# Designing an antibody Fv against UniProt Q9YH85

The target, from the protein with UniProt accession Q9YH85: ASCIVSGYGHYLTFDGFSFDFQSSCALVLCTTIHGACERSDTFPTFTVTVTAKNEDRDTSLACVVKQVEVEVFNYYIVIHRAYKYTVMINNERLYLPLKLGQGKVNIFAFGFHIVVETDFGLKVVYDWKTFLSVTIPRSFQNLTYGLCGRYNGNPDDDLVAAGGTPRFGVTDFVQSWAKRDTFCR

The starting Fv: VH: QVQLVQSGAEVKKPGSSVKVSCKASGGTFSSYFMSWVRQAPGQGLEWIGGIIPEFGYANYNAKFQGRVTITVDKSTTTAYMELSSLRSEDTAVYFCARESGRSYSYGMDVWGQGTTVTVSS VL: DIQMTQSPSSLSASVGDRVTITCKASQSIDSYVAWYQQKPGKAPKFLIYAASSLQSGVPDRFSGSGSGTDFTLTISSLQPEDFATYFCQQTYDSPYTFGQGTKLEIK

Computed backbone of the complex, before any changes:
Amino acid sequence: ASCIVSGYGHYLTFDGFSFDFQSSCALVLCTTIHGACERSDTFPTFTVTVTAKNEDRDTSLACVVKQVEVEVFNYYIVIHRAYKYTVMINNERLYLPLKLGQGKVNIFAFGFHIVVETDFGLKVVYDWKTFLSVTIPRSFQNLTYGLCGRYNGNPDDDLVAAGGTPRFGVTDFVQSWAKRDTFCR
Amino acid sequence: QVQLVQSGAEVKKPGSSVKVSCKASGGTFSSYFMSWVRQAPGQGLEWIGGIIPEFGYANYNAKFQGRVTITVDKSTTTAYMELSSLRSEDTAVYFCARESGRSYSYGMDVWGQGTTVTVSS
Amino acid sequence: DIQMTQSPSSLSASVGDRVTITCKASQSIDSYVAWYQQKPGKAPKFLIYAASSLQSGVPDRFSGSGSGTDFTLTISSLQPEDFATYFCQQTYDSPYTFGQGTKLEIK
């Protein structure tokens, strides 16, 4: 299944629910880590975080994906739109393509996109502008949290964040998945 | 062996639409980056737009935005390009082409044979 | 959009000649340039990617060079089958854009 972020702050969850929200916060899209207890011996852990930025346009409101972060295995991968064809890996900037951990993580360019693939089936595709997708295999059903929802086949509970909550709560839902930078909007 | 086979030539009147198909075989269609490129008689190449079938996300040259729609049918491994409000300047050969993420070659390495579209009154 | 300005627009040469075709980008595009060969009535053929990397199956008399804004395609010793039109393309950013083409003709 795939979760998509696209222009104008549009989000499509793993279960097919869509919502719009514009924020400059770093937001957790998809994570297998929830709460203080973290690890499962049965599946790899990862977190994908998106940071958007509103851009000044003529007649339209534009929202770009400024930065994508992927935490997986012992790698902290930062993809920033200002530094095309490079990534930060554990605070070191490296040029594409990259093969990490003898193929556990592959990072490469493809068309107008950067692709991060793991050996367990996580796939992150980013076009350096407005399009980001996160794809995970079916084995992660019911194992994920974040803006991409629960991957449980029920779009009606995708907005149930860590605090759990109703239709009024898109703002509360999104803000519950913001990383600790409390000065963003 | 990746192959791209396009639909046949079309003759159209101004103001109408044309839809060109591009059937792929011999690879993993869902992971291609499929582009449409046109060439007017005696002229150079012009990128119209492209799509990754796996995601259904189309990217367009702004010159054609509002007149062009690019789609895919994954079950038939076919890409489509529809151009509307045709004018005589749209007379060209229309190519589909793919770029493969696995090759790291950063370019369109497989092309269809081209589809001639003629717009005349 | 990134403009790709190709020169010359046409070129006459003999078999065995060394020819050079240039392509200039309107902004730095690092090395993200591809080169194509096109014969009349045919689809373009992919020759070079990343400014200087030769596509599999392309003869080594073809070479590419450059980075930033200035790029060159060189054919070191022309063969009869090399008489065609050549296009550069930037692969750096959307939309993809091509040079105007260079027609290489037999003298």
């Amino acid at each position: 299944a795939s979760c998509i972020v696209s222009g104008y702050g549009h989000y499509l969850t793993f279960d097919g629910f869509s919502f719009d929200f514009q924020s400059s916060c770093a937001l957790v899209l998809c994570t297998t880590i929830h709460g203080a207890c973290e690890r499962s011996d049965t599946f790899p852990t990862f977190t994908v975080t998106v940071t958007a930025k509103n851009e000044d346009r003529d007649t339209s409101l534009a929202c770009v994906v400024k930065q994508v972060e992927v935490e997986v295995f012992n790698y902290y991968i930062v993809i920033h739109r200002a530094y095309k064809y490079t990534v930060m890996i554990n605070n070191e900037r490296l040029y594409l393509p990259l093969k990490l951990g003898q193929g556990k993580v592959n990072i490469f360019a493809f068309g107008f996109h950067i692709v991060v693939e793991t050996d367990f089936g996580l796939k992150v595709v980013y076009d350096w502008k407005t399009f980001l997708s996160v794809t995970i295999p079916r084995s992660f059903q019911n194992l994920t949290y974040g803006l991409c929802g629960r991957y449980n086949g029920n779009p009606d509970d995708d907005l149930v964040a860590a605090g759990g909550t109703p239709r009024f709560g898109v703002t509360d839902f999104v803000q519950s998945w913001a990383k600790r930078d409390t000065f963003c909007r | 062996q990746v192959q791209l086979v396009q639909s046949g030539a079309e003759v159209k009147k101004p103001g109408s639409s044309v839809k060109v198909s591009c059937k792929a075989s011999g690879g993993t269609f869902s992971s291609y980056f499929m582009s449409w490129v046109r060439q007017a008689p005696g002229q150079g190449l012009e990128w119209i737009g492209g799509i990754i079938p796996e995601f259904g996300y189309a990217n367009y040259n702004a010159k054609f935005q509002g007149r062009v729609t690019i789609t895919v049918d994954k079950s038939t491994t076919t890409a489509y390009m529809e151009l509307s409000s045709l004018r005589s300047e749209d007379t060209a050969v229309y190519f589909c082409a793919r770029e493969s993420g696995r090759s790291y070659s950063y370019g369109m390495d497989v092309w269809g044979q081209g589809t001639t579209v003629t717009v005349s009154s | 959009d990134i403009q790709m300005t190709q020169s010359p627009s046409s070129l006459s040469a003999s078999v065995g000649d060394r020819v050079t075709i240039t392509c200039k980008a309107s902004q730095s595009i690092d090395s993200y340039v591809a080169w194509y060969q096109q014969k009349p009535g045919k689809a373009p053929k992919f020759l070079i990617y990343a400014a200087s990397s030769l596509q599999s199956g392309v003869p080594d008399r073809f070479s590419g060079s450059g980075s930033g804004t200035d790029f060159t395609l060189t054919i070191s010793s022309l063969q009869p089958e090399d008489f065609a039109t050549y296009f550069c393309q930037q692969t750096y950013d959307s939309p993809y854009t091509f040079g105007q083409g260079t027609k290489l003709e037999i003298k």

All structures and outcomes here are computed predictions, plausible but untested by experiment.

## H:E54S + H:Y106W + L:T91S

This mutant leaves predicted binding about level with the starting design, which remains the incumbent, or best design so far. (H: and L: mark the binder's heavy and light chains, target residues have no prefix, and each chain is numbered sequentially.)

Serine cannot keep the salt bridge from H:E54 to K123. H:W106 loses the tyrosine's contact with A109, and L:S91 only grazes Y85, without the former backbone hydrogen bond. New contacts may compensate: H:S103 forms a backbone hydrogen bond with A109, and H:S105 meets G111.

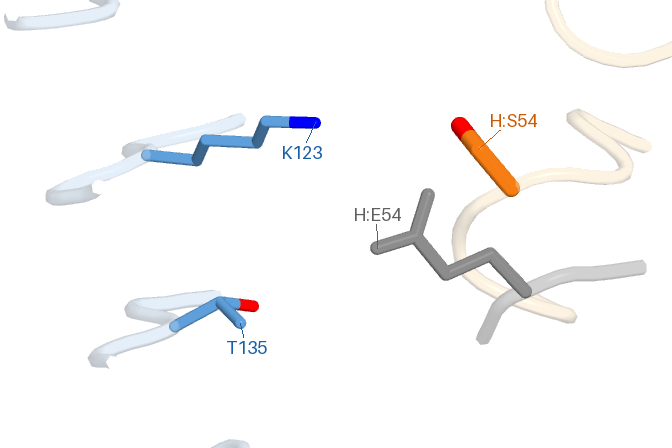
H:E54S beside K123 and T135, with the old side chain gray, the new one orange and target residues blue. Here and below, any dashes link polar atoms that lie close in one sampled model; the description keeps to bonds found in a majority of the models.

## H:Y106W + L:D30Y + L:T91S

Again the modelled interaction is essentially unchanged. Here H:W106 lies against P97 as well as A109 and hydrogen-bonds to the A109 backbone, while L:Y30 reaches Y95, which the aspartate did not. Backbone hydrogen bonds from L:91 to Y85 and from L:S94 to K129 disappear, perhaps cancelling those gains.

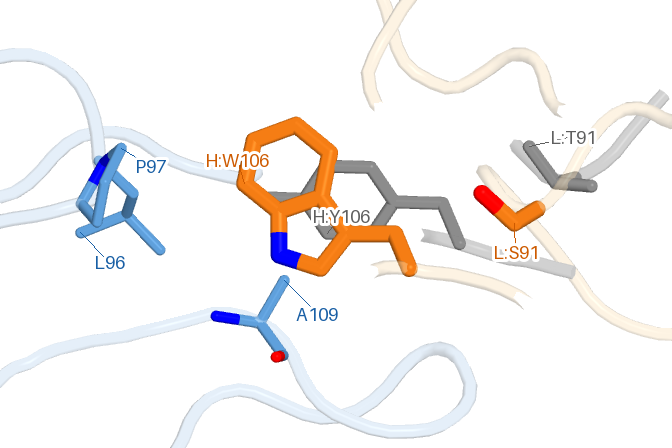
H:Y106W + L:T91S with L96, P97 and A109.

## H:I52Q + L:S94V

This pair is predicted to weaken binding greatly. In the incumbent, H:I52 rests against F110 and H113, while L:S94 touches F112 and makes a backbone hydrogen bond to K129. The mutant cannot be placed reliably on the target. Polar glutamine may suit the aromatic patch poorly, or branched valine may crowd its loop; either could be responsible.

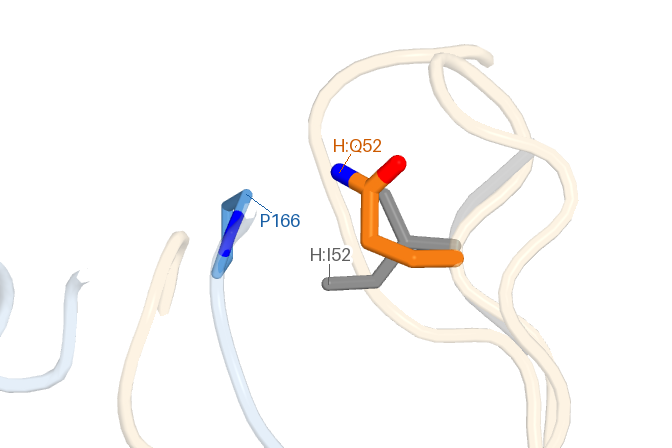
H:I52Q near P166, with the old binder laid onto the new pose.

## H:F55Q + L:S94Y

The modelled interaction gets much weaker. H:F55 normally covers V125 and S133, and L:S94 sits against F112, but the mutant's position is too uncertain to assign new contacts. Losing a hydrophobic ring at one site and adding a bulky one at the other are both plausible causes.

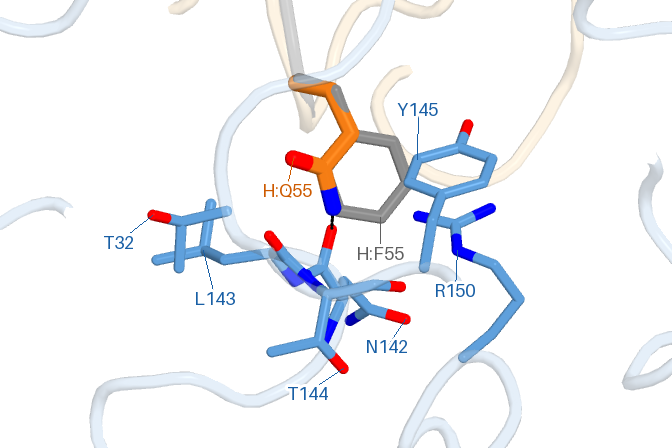
H:F55Q near N142, L143, Y145 and R150, with the old binder superimposed on the new pose.

## H:G27Y + L:T91S

Predicted binding strengthens slightly, and this mutant becomes the incumbent. Neither glycine nor tyrosine at H:27 engages the target, and L:S91 keeps the backbone hydrogen bond to Y85. The gains appear at H:Y57, which now touches V125 and hydrogen-bonds to S133. This suggests an indirect effect that cannot be assigned to either mutation.

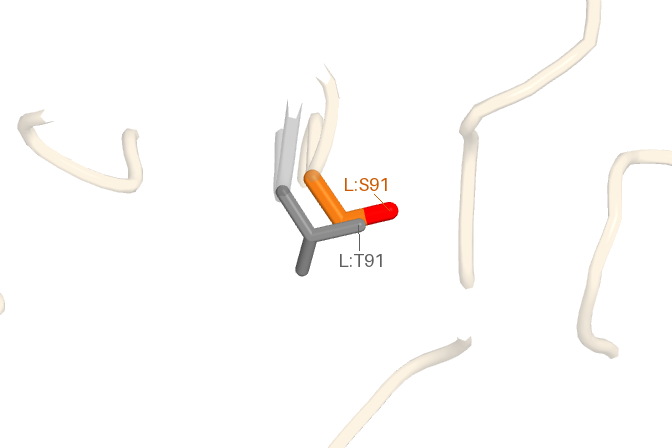
L:T91S, with no target residue near enough to draw.

## H:S31F + H:Y57N + H:R102M

Together these mutations sharply weaken the modelled interaction. H:S31 only brushes F110, but H:Y57 spans V125, F131 and S133, and H:R102 combines contact with F108 and a salt bridge to E117. No trustworthy pose emerges for the mutant. Asparagine lacks tyrosine's broad surface, methionine lacks arginine's charge, and phenylalanine adds bulk, so the cause is unresolved.

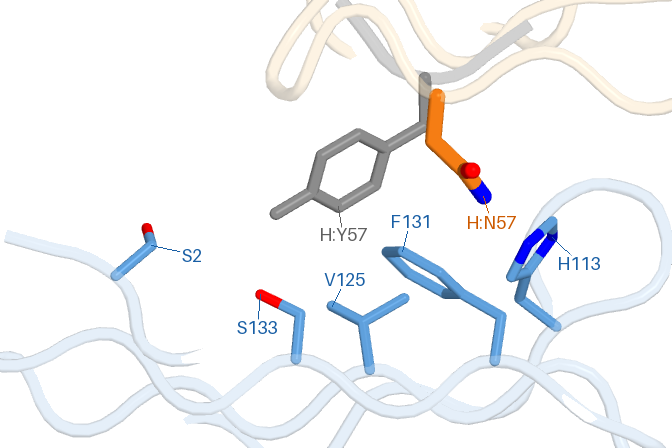
H:Y57N among S2, H113, V125, F131 and S133.

## H:Y106W + L:V33L + L:A50Y

The modelled interaction gets weaker. None of these positions holds a steady target contact in the current incumbent or the mutant. H:S103 and H:S105 actually gain contacts, so the contacts do not explain the loss.

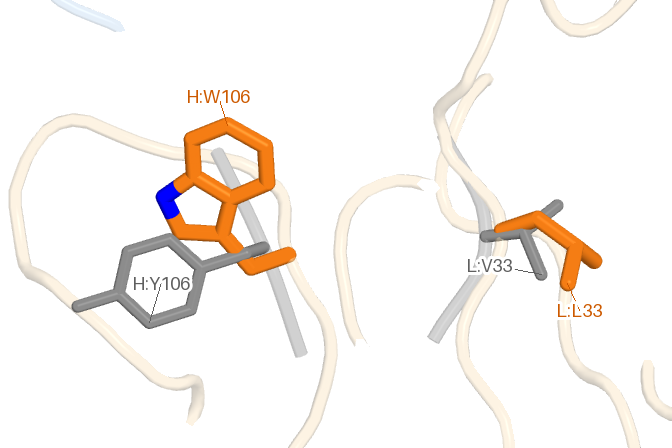
H:Y106W + L:V33L, with no target residue within drawing range.

## H:G50A + H:Y106W

Binding is predicted to be far weaker. Neither original residue steadily touches the target, yet the mutant has no dependable bound arrangement. Since H:Y106W also occurs in neutral mutants, one possibility is that H:50 lacks room for even a methyl group, although that mutation is not tested alone.

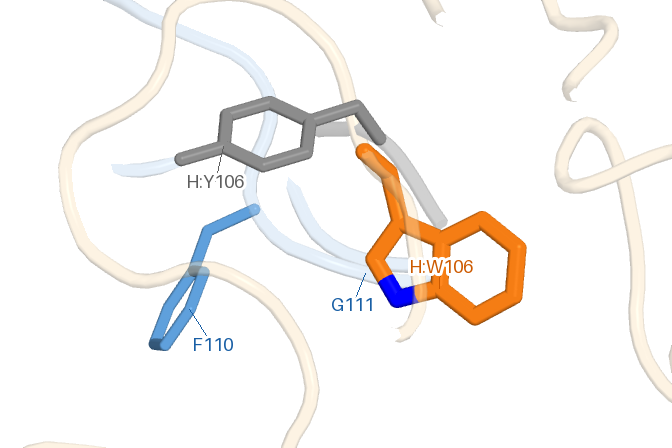
H:Y106W near F110 and G111, with the old binder overlaid on the new pose.

## H:S100P + H:S105P + L:S94N

The modelled interaction gets much stronger, and all three mutations pass into the incumbent. H:P105 settles against Y85, where serine made no lasting contact. H:100 stays off the target, and L:N94 preserves the contact with F112. Elsewhere, H:P53 reaches F110, H:Y57 reaches H113, and H:R102 pairs its backbone with that of A109. H:Y104 leaves P97, and L:S91 loses its hydrogen bond to Y85.

Proline restricts backbone motion, so the prolines may hold CDR-H3 in a shape that fits the target. The asparagine could also contribute.

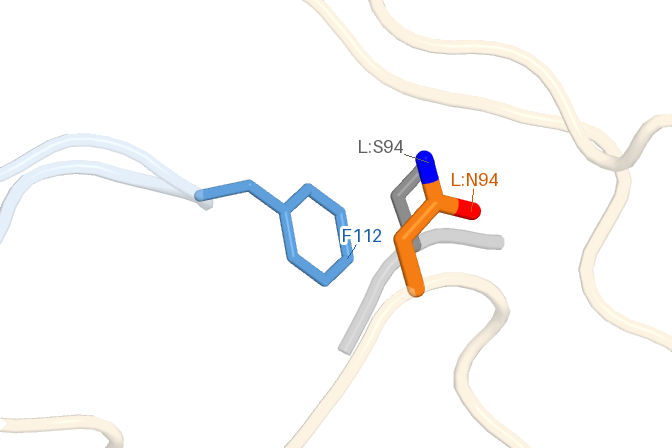
L:S94N beside F112.

## H:S31D + H:A58T + H:Y106L + H:G107A + L:S91L

A slight strengthening of predicted binding makes this mutant the incumbent. Before and after, H:31 merely skims F110, L:91 skims Y85, and the other positions make no steady contact. H:P53 even loses touch with F110, leaving the small gain unexplained.

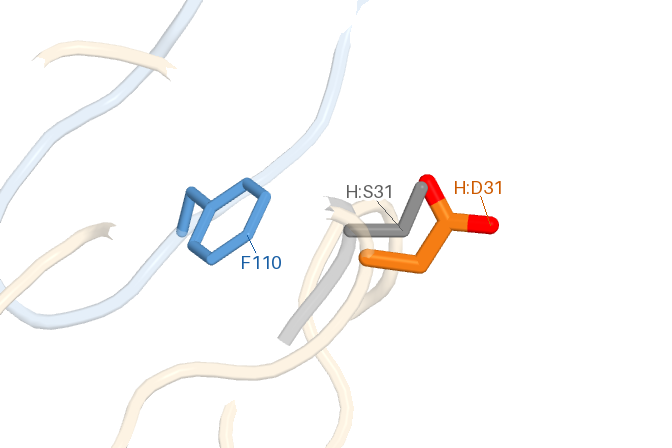
H:S31D beside F110.

## H:A107G

Restoring glycine makes little difference to predicted binding, so alanine stays. Neither residue engages the target. H:N59 gains hydrogen bonds to F112 and H113, and L:D30 to Y95, while H:F33 leaves F112 and L:Y92 loses its hydrogen bond to K84. These shifts apparently balance.

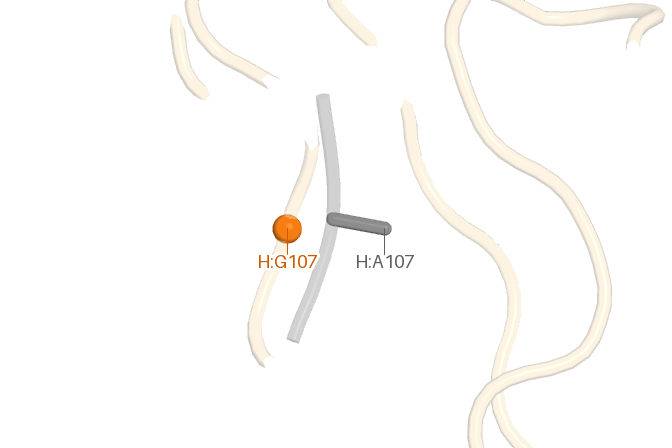
H:A107G, with no target residue close enough to show.

## H:F55L

The modelled interaction holds steady, and the incumbent stands. Phenylalanine lies against V115 and K123, whereas leucine only lightly meets K123 and V125. The aromatic ring therefore seems dispensable, at least when its replacement is hydrophobic.

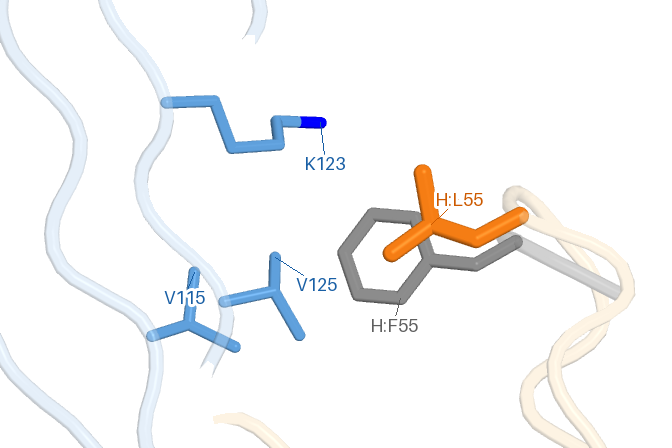
H:F55L with V115, K123 and V125.

## H:F55L + H:S103T

No appreciable change in binding is predicted, and neither mutation is kept. Leucine again loosens the contacts at H:55. H:T103 retains serine's hydrogen bond with A109, probably because that bond joins two backbones and needs no particular side chain.

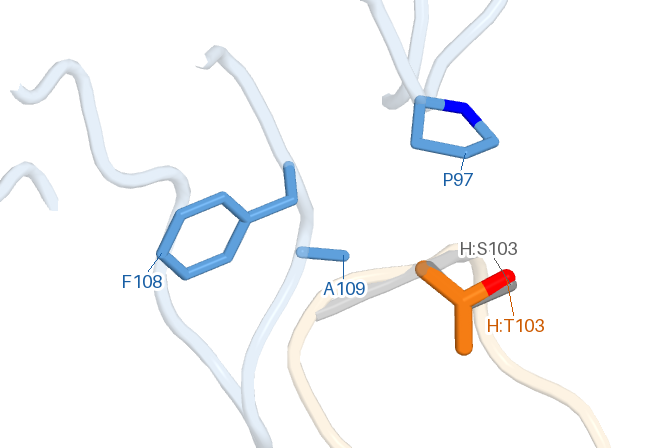
H:S103T with P97, F108 and A109.

## H:R102L

Predicted binding stays about the same, so the incumbent keeps arginine. Leucine gives up the salt bridge to E117 but preserves the contacts with F108 and F110 and the backbone hydrogen bond with A109. Nonpolar surface and backbone placement thus appear to matter more than charge here. By inference, charge loss is an unlikely explanation for the earlier H:S31F + H:Y57N + H:R102M result.

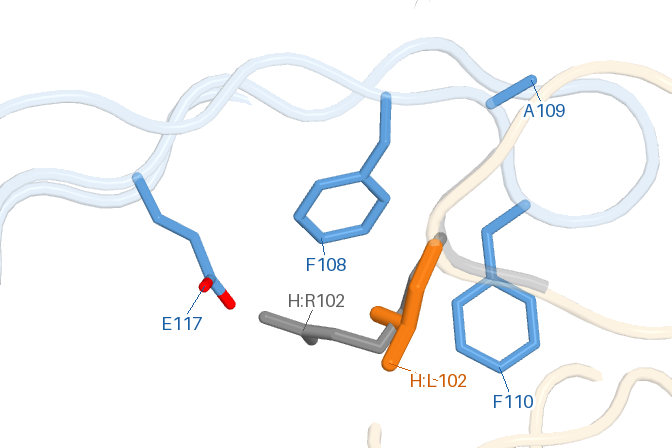
H:R102L with F108, A109, F110 and E117.

## H:D31S + H:A107G

Reverting both positions leaves the modelled interaction much as it was, and the incumbent remains. Either residue at H:31 just grazes F110, H:107 stays clear of the target, and L:D30 gains a hydrogen bond to Y95. The earlier slight gain probably does not depend on H:D31 or H:A107.

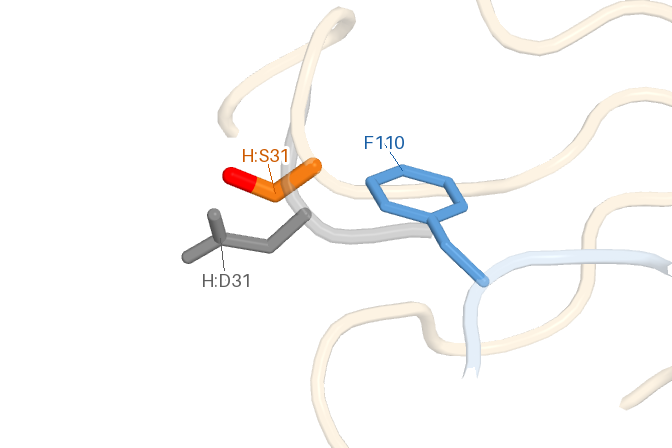
H:D31S beside F110.

## The resulting design

The best design carries H:G27Y + H:S31D + H:A58T + H:S100P + H:S105P + H:Y106L + H:G107A + L:T91L + L:S94N. It is predicted to bind far more strongly than the start, with a confidently modelled interface.

Its sequence: VH: QVQLVQSGAEVKKPGSSVKVSCKASGYTFSDYFMSWVRQAPGQGLEWIGGIIPEFGYTNYNAKFQGRVTITVDKSTTTAYMELSSLRSEDTAVYFCAREPGRSYPLAMDVWGQGTTVTVSS VL: DIQMTQSPSSLSASVGDRVTITCKASQSIDSYVAWYQQKPGKAPKFLIYAASSLQSGVPDRFSGSGSGTDFTLTISSLQPEDFATYFCQQLYDNPYTFGQGTKLEIK

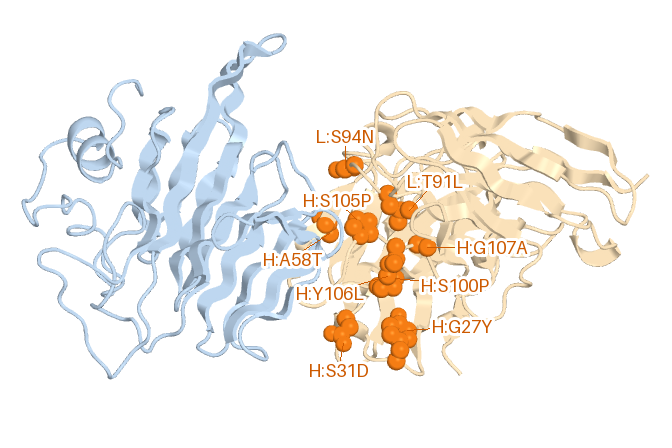
The final complex, with the target pale blue, the binder pale orange and side chains that differ from the start as orange spheres.

## What this target wants from a binder

The predictions favor hydrophobic and aromatic cover for the target's F108 to H113 segment. H:F33 and H:I52 meet F110, while H:F33, H:W47, H:N59, L:N94 and L:Y96 surround F112. H:Y57 spreads its ring over H113, V125 and F131 and hydrogen-bonds to S133. A second patch gathers L:Y32, L:Y92 and H:P105 around Y85, beside the salt bridge from L:D93 to K84.

The largest predicted gain comes with prolines at H:100 and H:105 together with asparagine at L:94, and the resulting CDR-H3 pairs its backbone with A109. Leucine serves about as well as arginine at H:102 or phenylalanine at H:55, and threonine is tolerated at H:103. The salt bridge to E117 appears optional, and the one to K123 may be too.

The predictions disfavor combinations that put polar amides at H:52, H:55 or H:57, valine or tyrosine at L:94, or larger residues at H:50 or L:50, although none of these changes is tested alone. No mutant with tryptophan at H:106 improves predicted binding, even when that residue adds contacts.